The surface this nanobody covers runs from the target's N-terminal helix and the loop after it, across neighboring strands, to the start of another helix. The target is a NIF system FeS cluster assembly NifU N-terminal domain-containing protein from unclassified Acidobacteriota, possibly just one domain of it. Every structure and outcome here comes from computation, and no affinity has been measured.

The target sequence is: MFTQQLLDYFYNPRNAGELPSPAITTEATNPACGDILQLSVLVKDGMIEAVRFKAQGCVASVACGSILTEIAKGKTLAEAAQIKAEDLSNSLGGLPQHSRHAALLAIDALQTVIKSAQKTPRETP

The starting nanobody is: QVQLQESGGGLVQPGGSLRLSCAASGSISSDYVMGWYRQVPGKERELVATIFEDGETYFADSARGRFTISRGNAKNTVYLQMNNLKPEDTAVYYCWSVDLRGWYEQTWGQGTQVTVSS

Structure prediction before any mutation:
Amino acid sequence: MFTQQLLDYFYNPRNAGELPSPAITTEATNPACGDILQLSVLVKDGMIEAVRFKAQGCVASVACGSILTEIAKGKTLAEAAQIKAEDLSNSLGGLPQHSRHAALLAIDALQTVIKSAQKTPRETP
Amino acid sequence: QVQLQESGGGLVQPGGSLRLSCAASGSISSDYVMGWYRQVPGKERELVATIFEDGETYFADSARGRFTISRGNAKNTVYLQMNNLKPEDTAVYYCWSVDLRGWYEQTWGQGTQVTVSS
Repeated sequence: MFTQQLLDYFYNPRNAGELPSPAITTEATNPACGDILQLSVLVKDGMIEAVRFKAQGCVASVACGSILTEIAKGKTLAEAAQIKAEDLSNSLGGLPQHSRHAALLAIDALQTVIKSAQKTPRETP
Repeated sequence: QVQLQESGGGLVQPGGSLRLSCAASGSISSDYVMGWYRQVPGKERELVATIFEDGETYFADSARGRFTISRGNAKNTVYLQMNNLKPEDTAVYYCWSVDLRGWYEQTWGQGTQVTVSS
């Protein structure tokens, strides 16, 4: 069963949506189930200034995407790269066993967008 | 666009039962989460029950053990069976849905009044 914390992030997603250019938007897909998590990040001075998410899949994917945006905002790219799936699960009060893939997908999406942000030429002084 | 229509509300004595129905029309995917909220005047809507896309259910503490939620055979109808009703269950009940395949698009019904009064 889902915790009340997880359900709060499902019923009331924080930071839902997409950021326009020059924010970087990427997505990760779980090939086994087809779930998609999209992240948009605006990086300024090496830090995540704004982040939004969109999810297509399951309840836990929505909740994980939402909590991830709250944890990642304000961090440097290096700090955000250290966020783990268990950090998301713990912040939501624990994930059911069959929903743990949602945290892994969120971390995959985060790693993808960080890689894309590190390759952006406009980040170079 | 999904549209939701509630029915089955009414006046009932304490300890009585009612069954609410919600019919969804329009474009419906297999990955809709459906459920019920209720609202007492002057308060925010509160969750009552949810039936998830895989058939699992969730109930608020106030409803647990007294209410059940189910889908109809066509999966475009959701029922809320309310037993052992109490005066504090008096509210407008709203059907609610989320399209998990539609990037979390929410839809609300117009509401049906439930009044539990001696």

Numbering runs sequentially along each chain, without an antibody numbering scheme. Replacements are always in the binder, and each variant is compared with the parent sequence, the best design up to that point.

We begin with Y32N, at a CDR1 tyrosine that has no steady contact with the target. The variant is about as good a predicted binder as its parent, which we keep. Asn32 makes no lasting contact either, so this position probably has little to do with the interface.

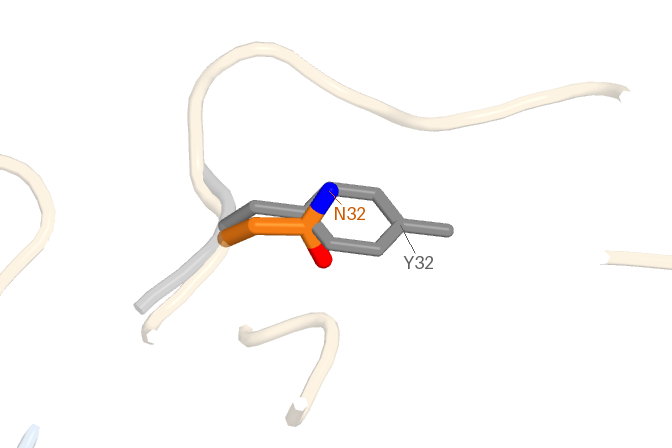
Y32N, with no target residue near enough to draw; close-ups show the old side chain in gray, the new one in orange and target residues in blue. These views use one predicted model apiece and draw its polar contacts as dashes; only those that persist from model to model count as bonds in the text.

Next is W103S in CDR3, where the tryptophan lies across the target's Ile36, Lys54, Ala55 and Gln56. This replacement is predicted to destabilize the complex severely, and the nanobody can no longer be placed reliably. An indole offers a broad face to these strand residues, including the nonpolar stems of lysine and glutamine, and serine is presumably far too small to substitute.

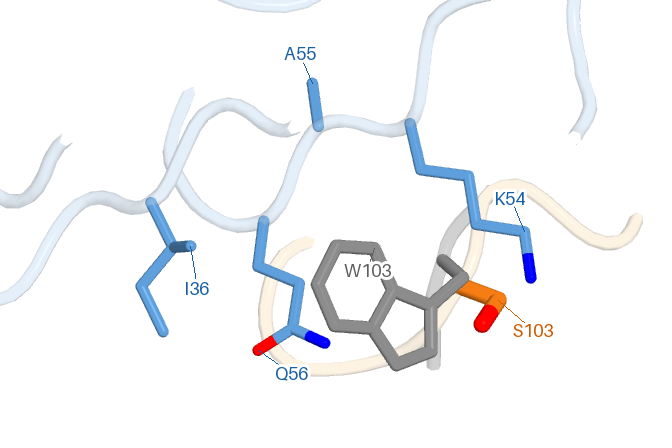
W103S with the target's Ile36, Lys54, Ala55 and Gln56.

R101M changes a CDR3 arginine whose backbone hydrogen-bonds to the target's Gln56. Predicted binding is essentially unchanged, and the parent stays. Met101 rests against Gln56, while the binder's Trp103 gains a hydrogen bond to that glutamine and its Tyr58 reaches the target's Gln4. The arginine's charge appears dispensable.

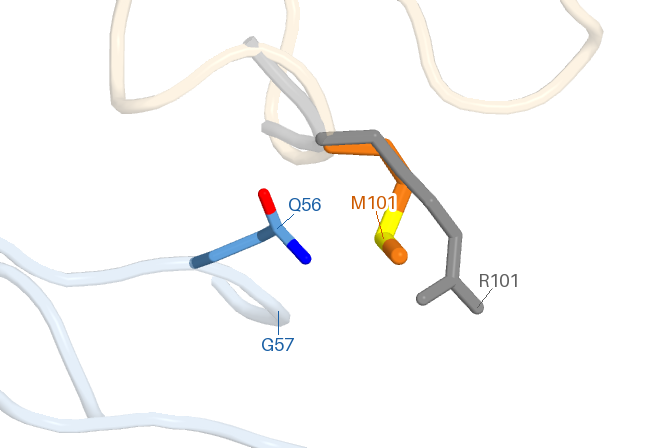
R101M beside the target's Gln56 and Gly57.

With Y104M we come to a CDR3 tyrosine that touches the target's Phe10, Pro13 and Val62 and hydrogen-bonds to the backbone of Phe10 and Tyr11. The predicted stability of the complex hardly moves, so the tyrosine remains. Met104 keeps Val62 and finds the target's Phe53 and Ala55, while the hydrogen bond to Gln56 passes from the binder's Arg101 to Trp103. A flexible, nonpolar chain may make up for the lost bonds by settling differently.

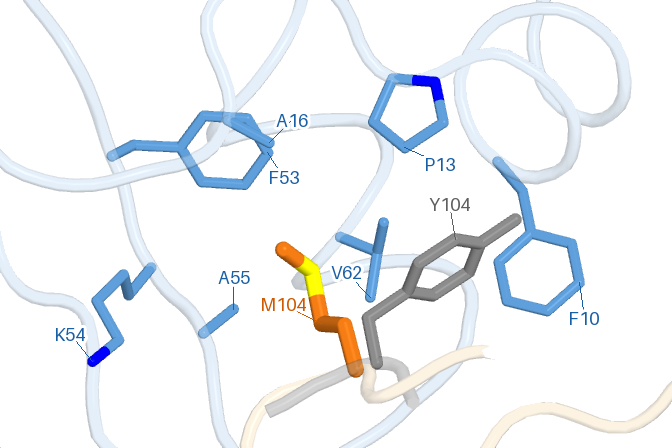
Y104M among the target's Phe10, Pro13, Phe53, Ala55 and Val62.

F52S/T57R/Y104P alters that same tyrosine along with two CDR2 residues: Phe52, which leans on the target's Val59, and Thr57, which has no steady partner. This is a much poorer predicted binder, with no trustworthy arrangement of the complex. Serine removes nonpolar surface, and proline both drops the aromatic ring and constrains the backbone. Either could matter, but we cannot separate them from each other or from the arginine.

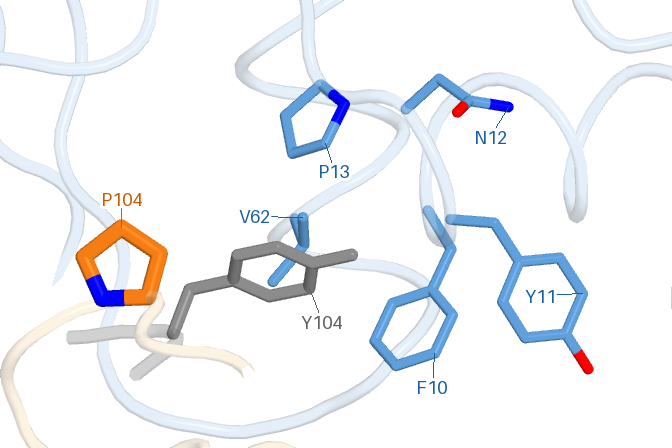
Y104P, with the variant overlaid on the earlier design's pose, near the target's Phe10, Tyr11, Asn12, Pro13 and Val62.

In CDR1, V33T swaps a methyl for a hydroxyl on a valine that sits against the target's Phe10. The complex is predicted to be destabilized. Thr33 still meets Phe10, but CDR3 contacts shift. The binder's Leu100 reaches the target's Val59, and Tyr104 and Gln106 gain hydrogen bonds to the backbone of Ala55 and Tyr11, respectively. Meanwhile, the Arg101 bond to Gln56 and the Tyr104 bond to Tyr11 disappear. A polar group probably suits the phenyl ring less well than a methyl does.

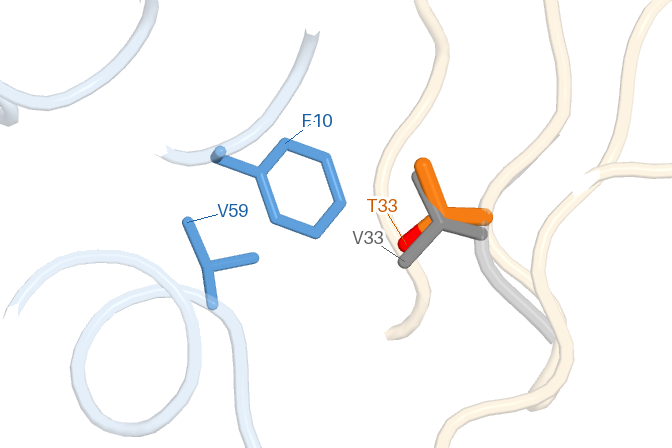
V33T with the target's Phe10 and Val59.

S30D/Y32N/Q106R combines two CDR1 positions that lack steady contacts with a CDR3 glutamine that only grazes the target's Tyr11. The result is a poorer predicted binder. Asp30 and Asn32 remain unengaged, and Arg106 actually gains a hydrogen bond to the Tyr11 backbone. Y32N was neutral alone, but the contacts do not explain this decline.

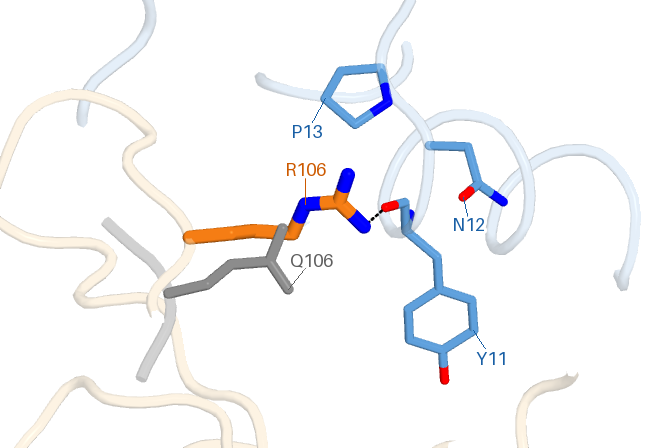
Q106R near the target's Tyr11, Asn12 and Pro13.

Now consider T50L/G102L/Y104L. In CDR2, Thr50 hydrogen-bonds to the target's Tyr11; in CDR3, Gly102 brushes Gln56 and Tyr104 holds its place by Phe10, Pro13 and Val62. Predicted stability falls sharply, and the binding geometry becomes uncertain. Leucine can supply neither the threonine's nor the tyrosine's side-chain hydrogen bonds, and its branched shape may fit poorly, though no single replacement can be blamed.

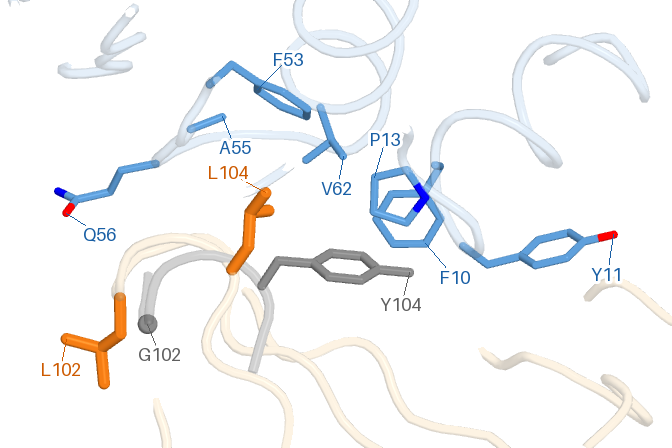
Y104L and G102L with the target's Phe10, Tyr11, Pro13, Gln56 and Val62.

V98I adds one carbon to a CDR3 valine in light contact with the target's Phe10. It is predicted to destabilize the complex, even though Ile98 engages Phe10 more fully. Crowding around the ring is possible, but the contacts show no clear cause.

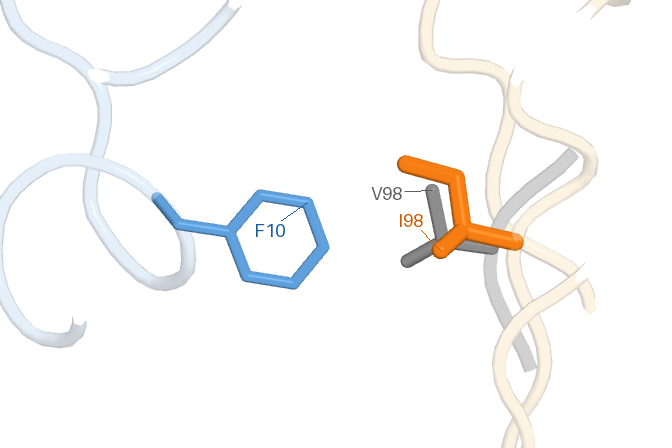
V98I next to the target's Phe10.

W103E returns us to the tryptophan spanning the target's Ile36, Lys54, Ala55 and Gln56. The variant is a far poorer predicted binder. Glu103 retains only a glancing contact with Lys54. Together with the serine result, this suggests that the patch needs broad nonpolar coverage, which an opposite charge near the lysine cannot replace.

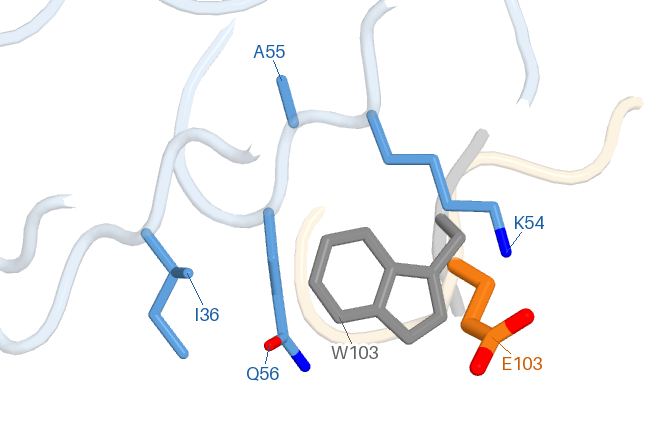
W103E with the target's Ile36, Lys54, Ala55 and Gln56.

S30D/R101A/Q106I changes the unengaged Ser30, the arginine whose backbone bonds to the target's Gln56, and the glutamine skimming Tyr11. The combination is predicted to stabilize the complex, and it becomes the parent sequence. Asp30 has no steady contact, while Ala101 and Ile106 only lightly touch Gln56 and Tyr11. Elsewhere, the binder's Tyr104 gains a backbone-to-backbone hydrogen bond with the target's Ala55. CDR3 may be seated better, although that bond also appeared with V33T, and we cannot credit any one replacement.

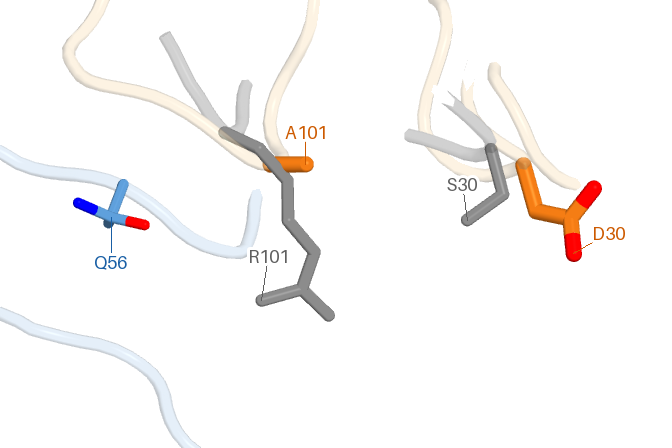
R101A and S30D, with the target's Gln56.

On this new parent, Y104F removes the hydroxyl from the tyrosine that bonds to the target's backbone at Phe10, Tyr11 and now Ala55. We get a poorer predicted binder. Phe104 preserves the contacts with Phe10, Pro13 and Val62 and the main-chain bond to Ala55, but the bonds to Phe10 and Tyr11 are gone. The hydroxyl therefore seems valuable when a ring occupies this site. Methionine managed without it in the earlier parent, perhaps because it could reach other partners.

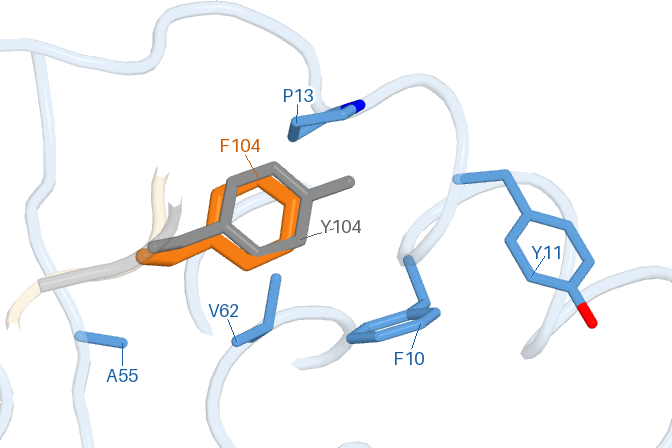
Y104F with the target's Phe10, Tyr11, Pro13, Ala55 and Val62.

Y58M concerns a CDR2 tyrosine that, in this parent, rests on the target's Leu7 and hydrogen-bonds to Gln4. The prediction is level with the parent's, so we keep Tyr58. Met58 maintains the Leu7 contact without the hydrogen bond, suggesting that nonpolar contact is the more useful contribution here.

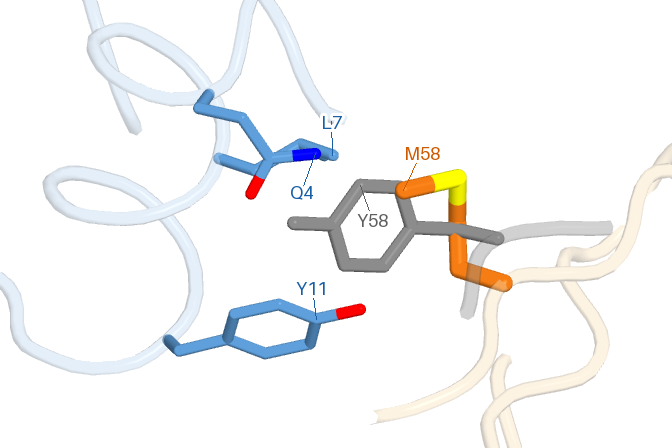
Y58M near the target's Gln4, Leu7 and Tyr11.

Y104G removes the whole side chain lying against the target's Phe10, Pro13 and Val62. A large destabilization is predicted, and the model finds no dependable placement for the nanobody. Glycine has a backbone that could still bond to Ala55, but it leaves the site empty and probably loosens the loop. Filling this space appears to matter more than the hydroxyl alone.

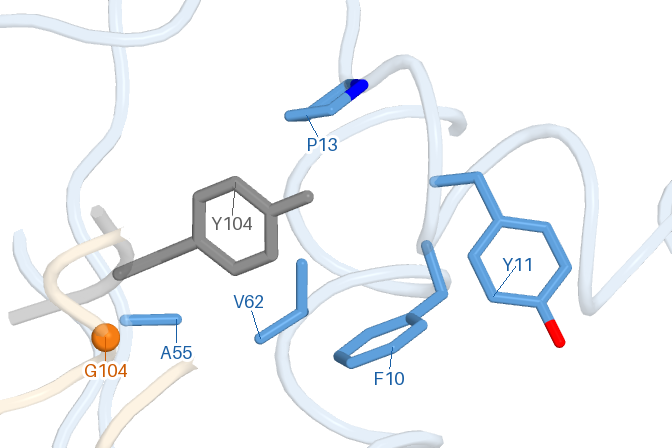
Y104G, with the variant overlaid on the earlier design's pose, near the target's Phe10, Tyr11, Pro13, Ala55 and Val62.

F52M replaces the CDR2 phenylalanine, which now contacts both Leu7 and Val59 of the target. This variant is a better predicted binder, and we carry it forward. Met52 itself makes only light contact with Leu7, Tyr11 and Val59, but the binder's Tyr58 now lies against the target's Phe2 and hydrogen-bonds to its backbone. A slimmer, flexible side chain may let CDR2 settle toward the target's N-terminus.

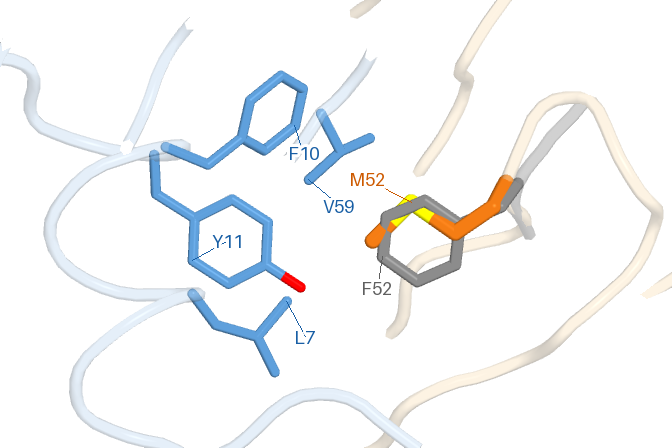
F52M with the target's Leu7, Phe10, Tyr11 and Val59.

L100I moves the branch point of a CDR3 leucine that touches the target's Cys58 and shares a main-chain hydrogen bond with Gly57. The replacement is predicted to destabilize the complex. Ile100 keeps both interactions and adds contact with Phe10, yet the binder's Tyr104 loses its bond to Ala55. Branching close to the backbone may disturb the loop's shape.

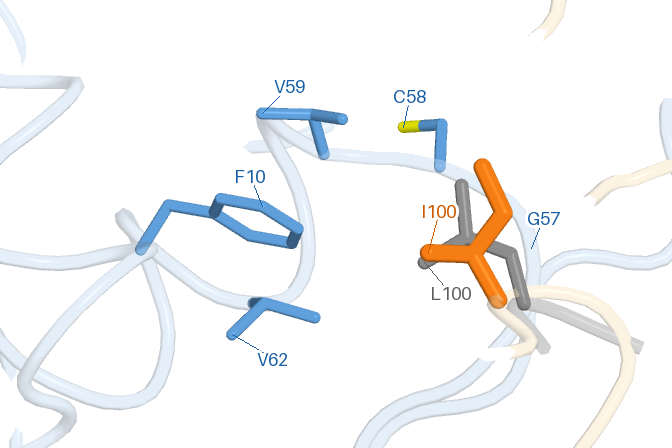
L100I with the target's Phe10, Gly57, Cys58, Val59 and Val62.

G102K puts a long, charged side chain on a CDR3 glycine that just brushes the target's Ala55 and Gln56. It is predicted to stabilize the complex and joins the parent sequence. Lys102 makes the same faint contacts, so the interface offers no direct explanation. One possibility is that replacing glycine limits the loop's flexibility.

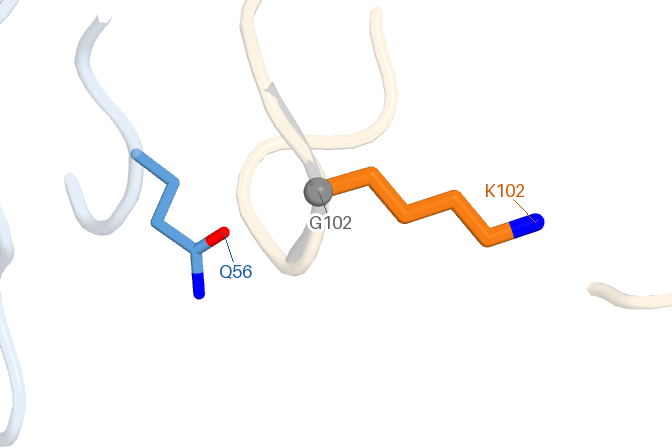
G102K beside the target's Gln56.

T50S/L100V/K102G shortens three side chains. Thr50 both touches and hydrogen-bonds to the target's Tyr11; Leu100 contacts Phe10, Cys58 and Val59 and bonds to Gly57; and Lys102 skirts Ala55 and Gln56. The variant is a much poorer predicted binder, so the parent stands. Ser50 keeps the hydrogen bond but loses the close packing, and Val100 keeps the Gly57 bond but gives up Val59. The binder's Trp103 also loses Ile36, and Tyr104 its bond to Ala55. Restoring glycine undoes an earlier gain, and valine branches as isoleucine does, so several effects may add up.

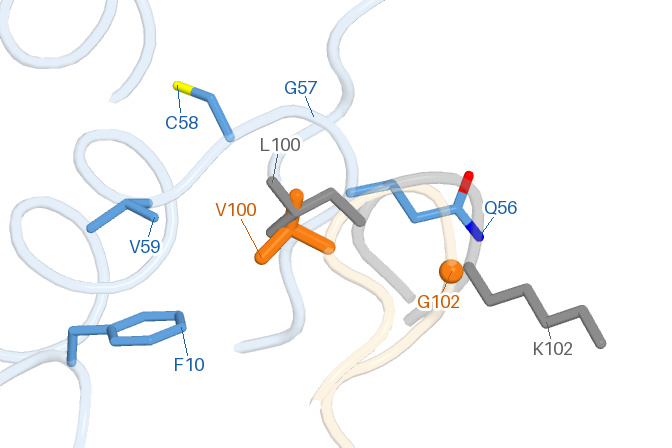
L100V and K102G with the target's Phe10, Gln56, Gly57, Cys58 and Val59.

The best design overall therefore carries S30D/F52M/R101A/G102K/Q106I. It is a far better predicted binder than the starting nanobody, and its interface is modelled with confidence.

Its sequence is: QVQLQESGGGLVQPGGSLRLSCAASGSISDDYVMGWYRQVPGKERELVATIMEDGETYFADSARGRFTISRGNAKNTVYLQMNNLKPEDTAVYYCWSVDLAKWYEITWGQGTQVTVSS

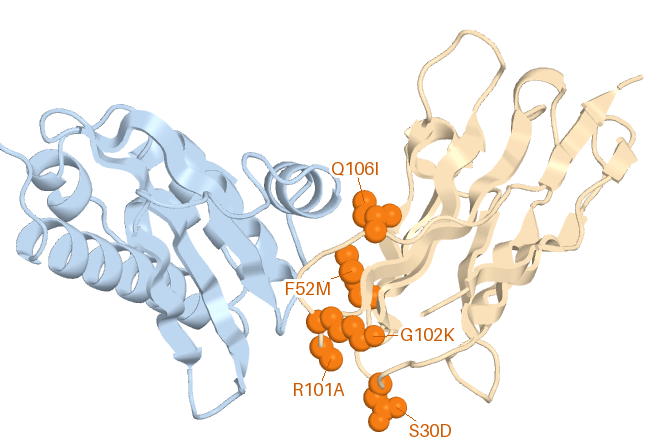
The whole final complex, with the target in pale blue, the binder in pale orange and side chains that differ from the start as orange spheres.

So what does this target want? The predictions favor two large CDR3 side chains: tryptophan at binder position 103 to cover the target's Ile36 and Lys54 through Gln56, and tyrosine at 104 to fill the space by Phe10, Pro13 and Val62 while bonding to the backbone. Methionine is a tolerated alternative at 104. Leucine is preferred at 100, with main-chain hydrogen bonds tying the loop to the target's Ala55, Gln56 and Gly57.

Around the target's Phe10, the predictions favor valines at binder positions 33 and 98. Its Tyr11 is met by the binder's Leu47, Trp96 and hydrogen-bonding Thr50, though none of these was varied alone. Methionine is favored at 52 near the target's Val59, alongside a tyrosine at 58 that reaches Met1, Phe2 and Leu7. Lysine is preferred to glycine at 102, while Asp30, Ala101 and Ile106 are supported only as a set.

The predictions argue against small or charged residues at 103, glycine or phenylalanine at 104, a hydroxyl at 33, extra bulk at 98 and branching near the backbone at 100. Above all, they favor keeping Trp103 and Tyr104 well seated over adding a contact for its own sake.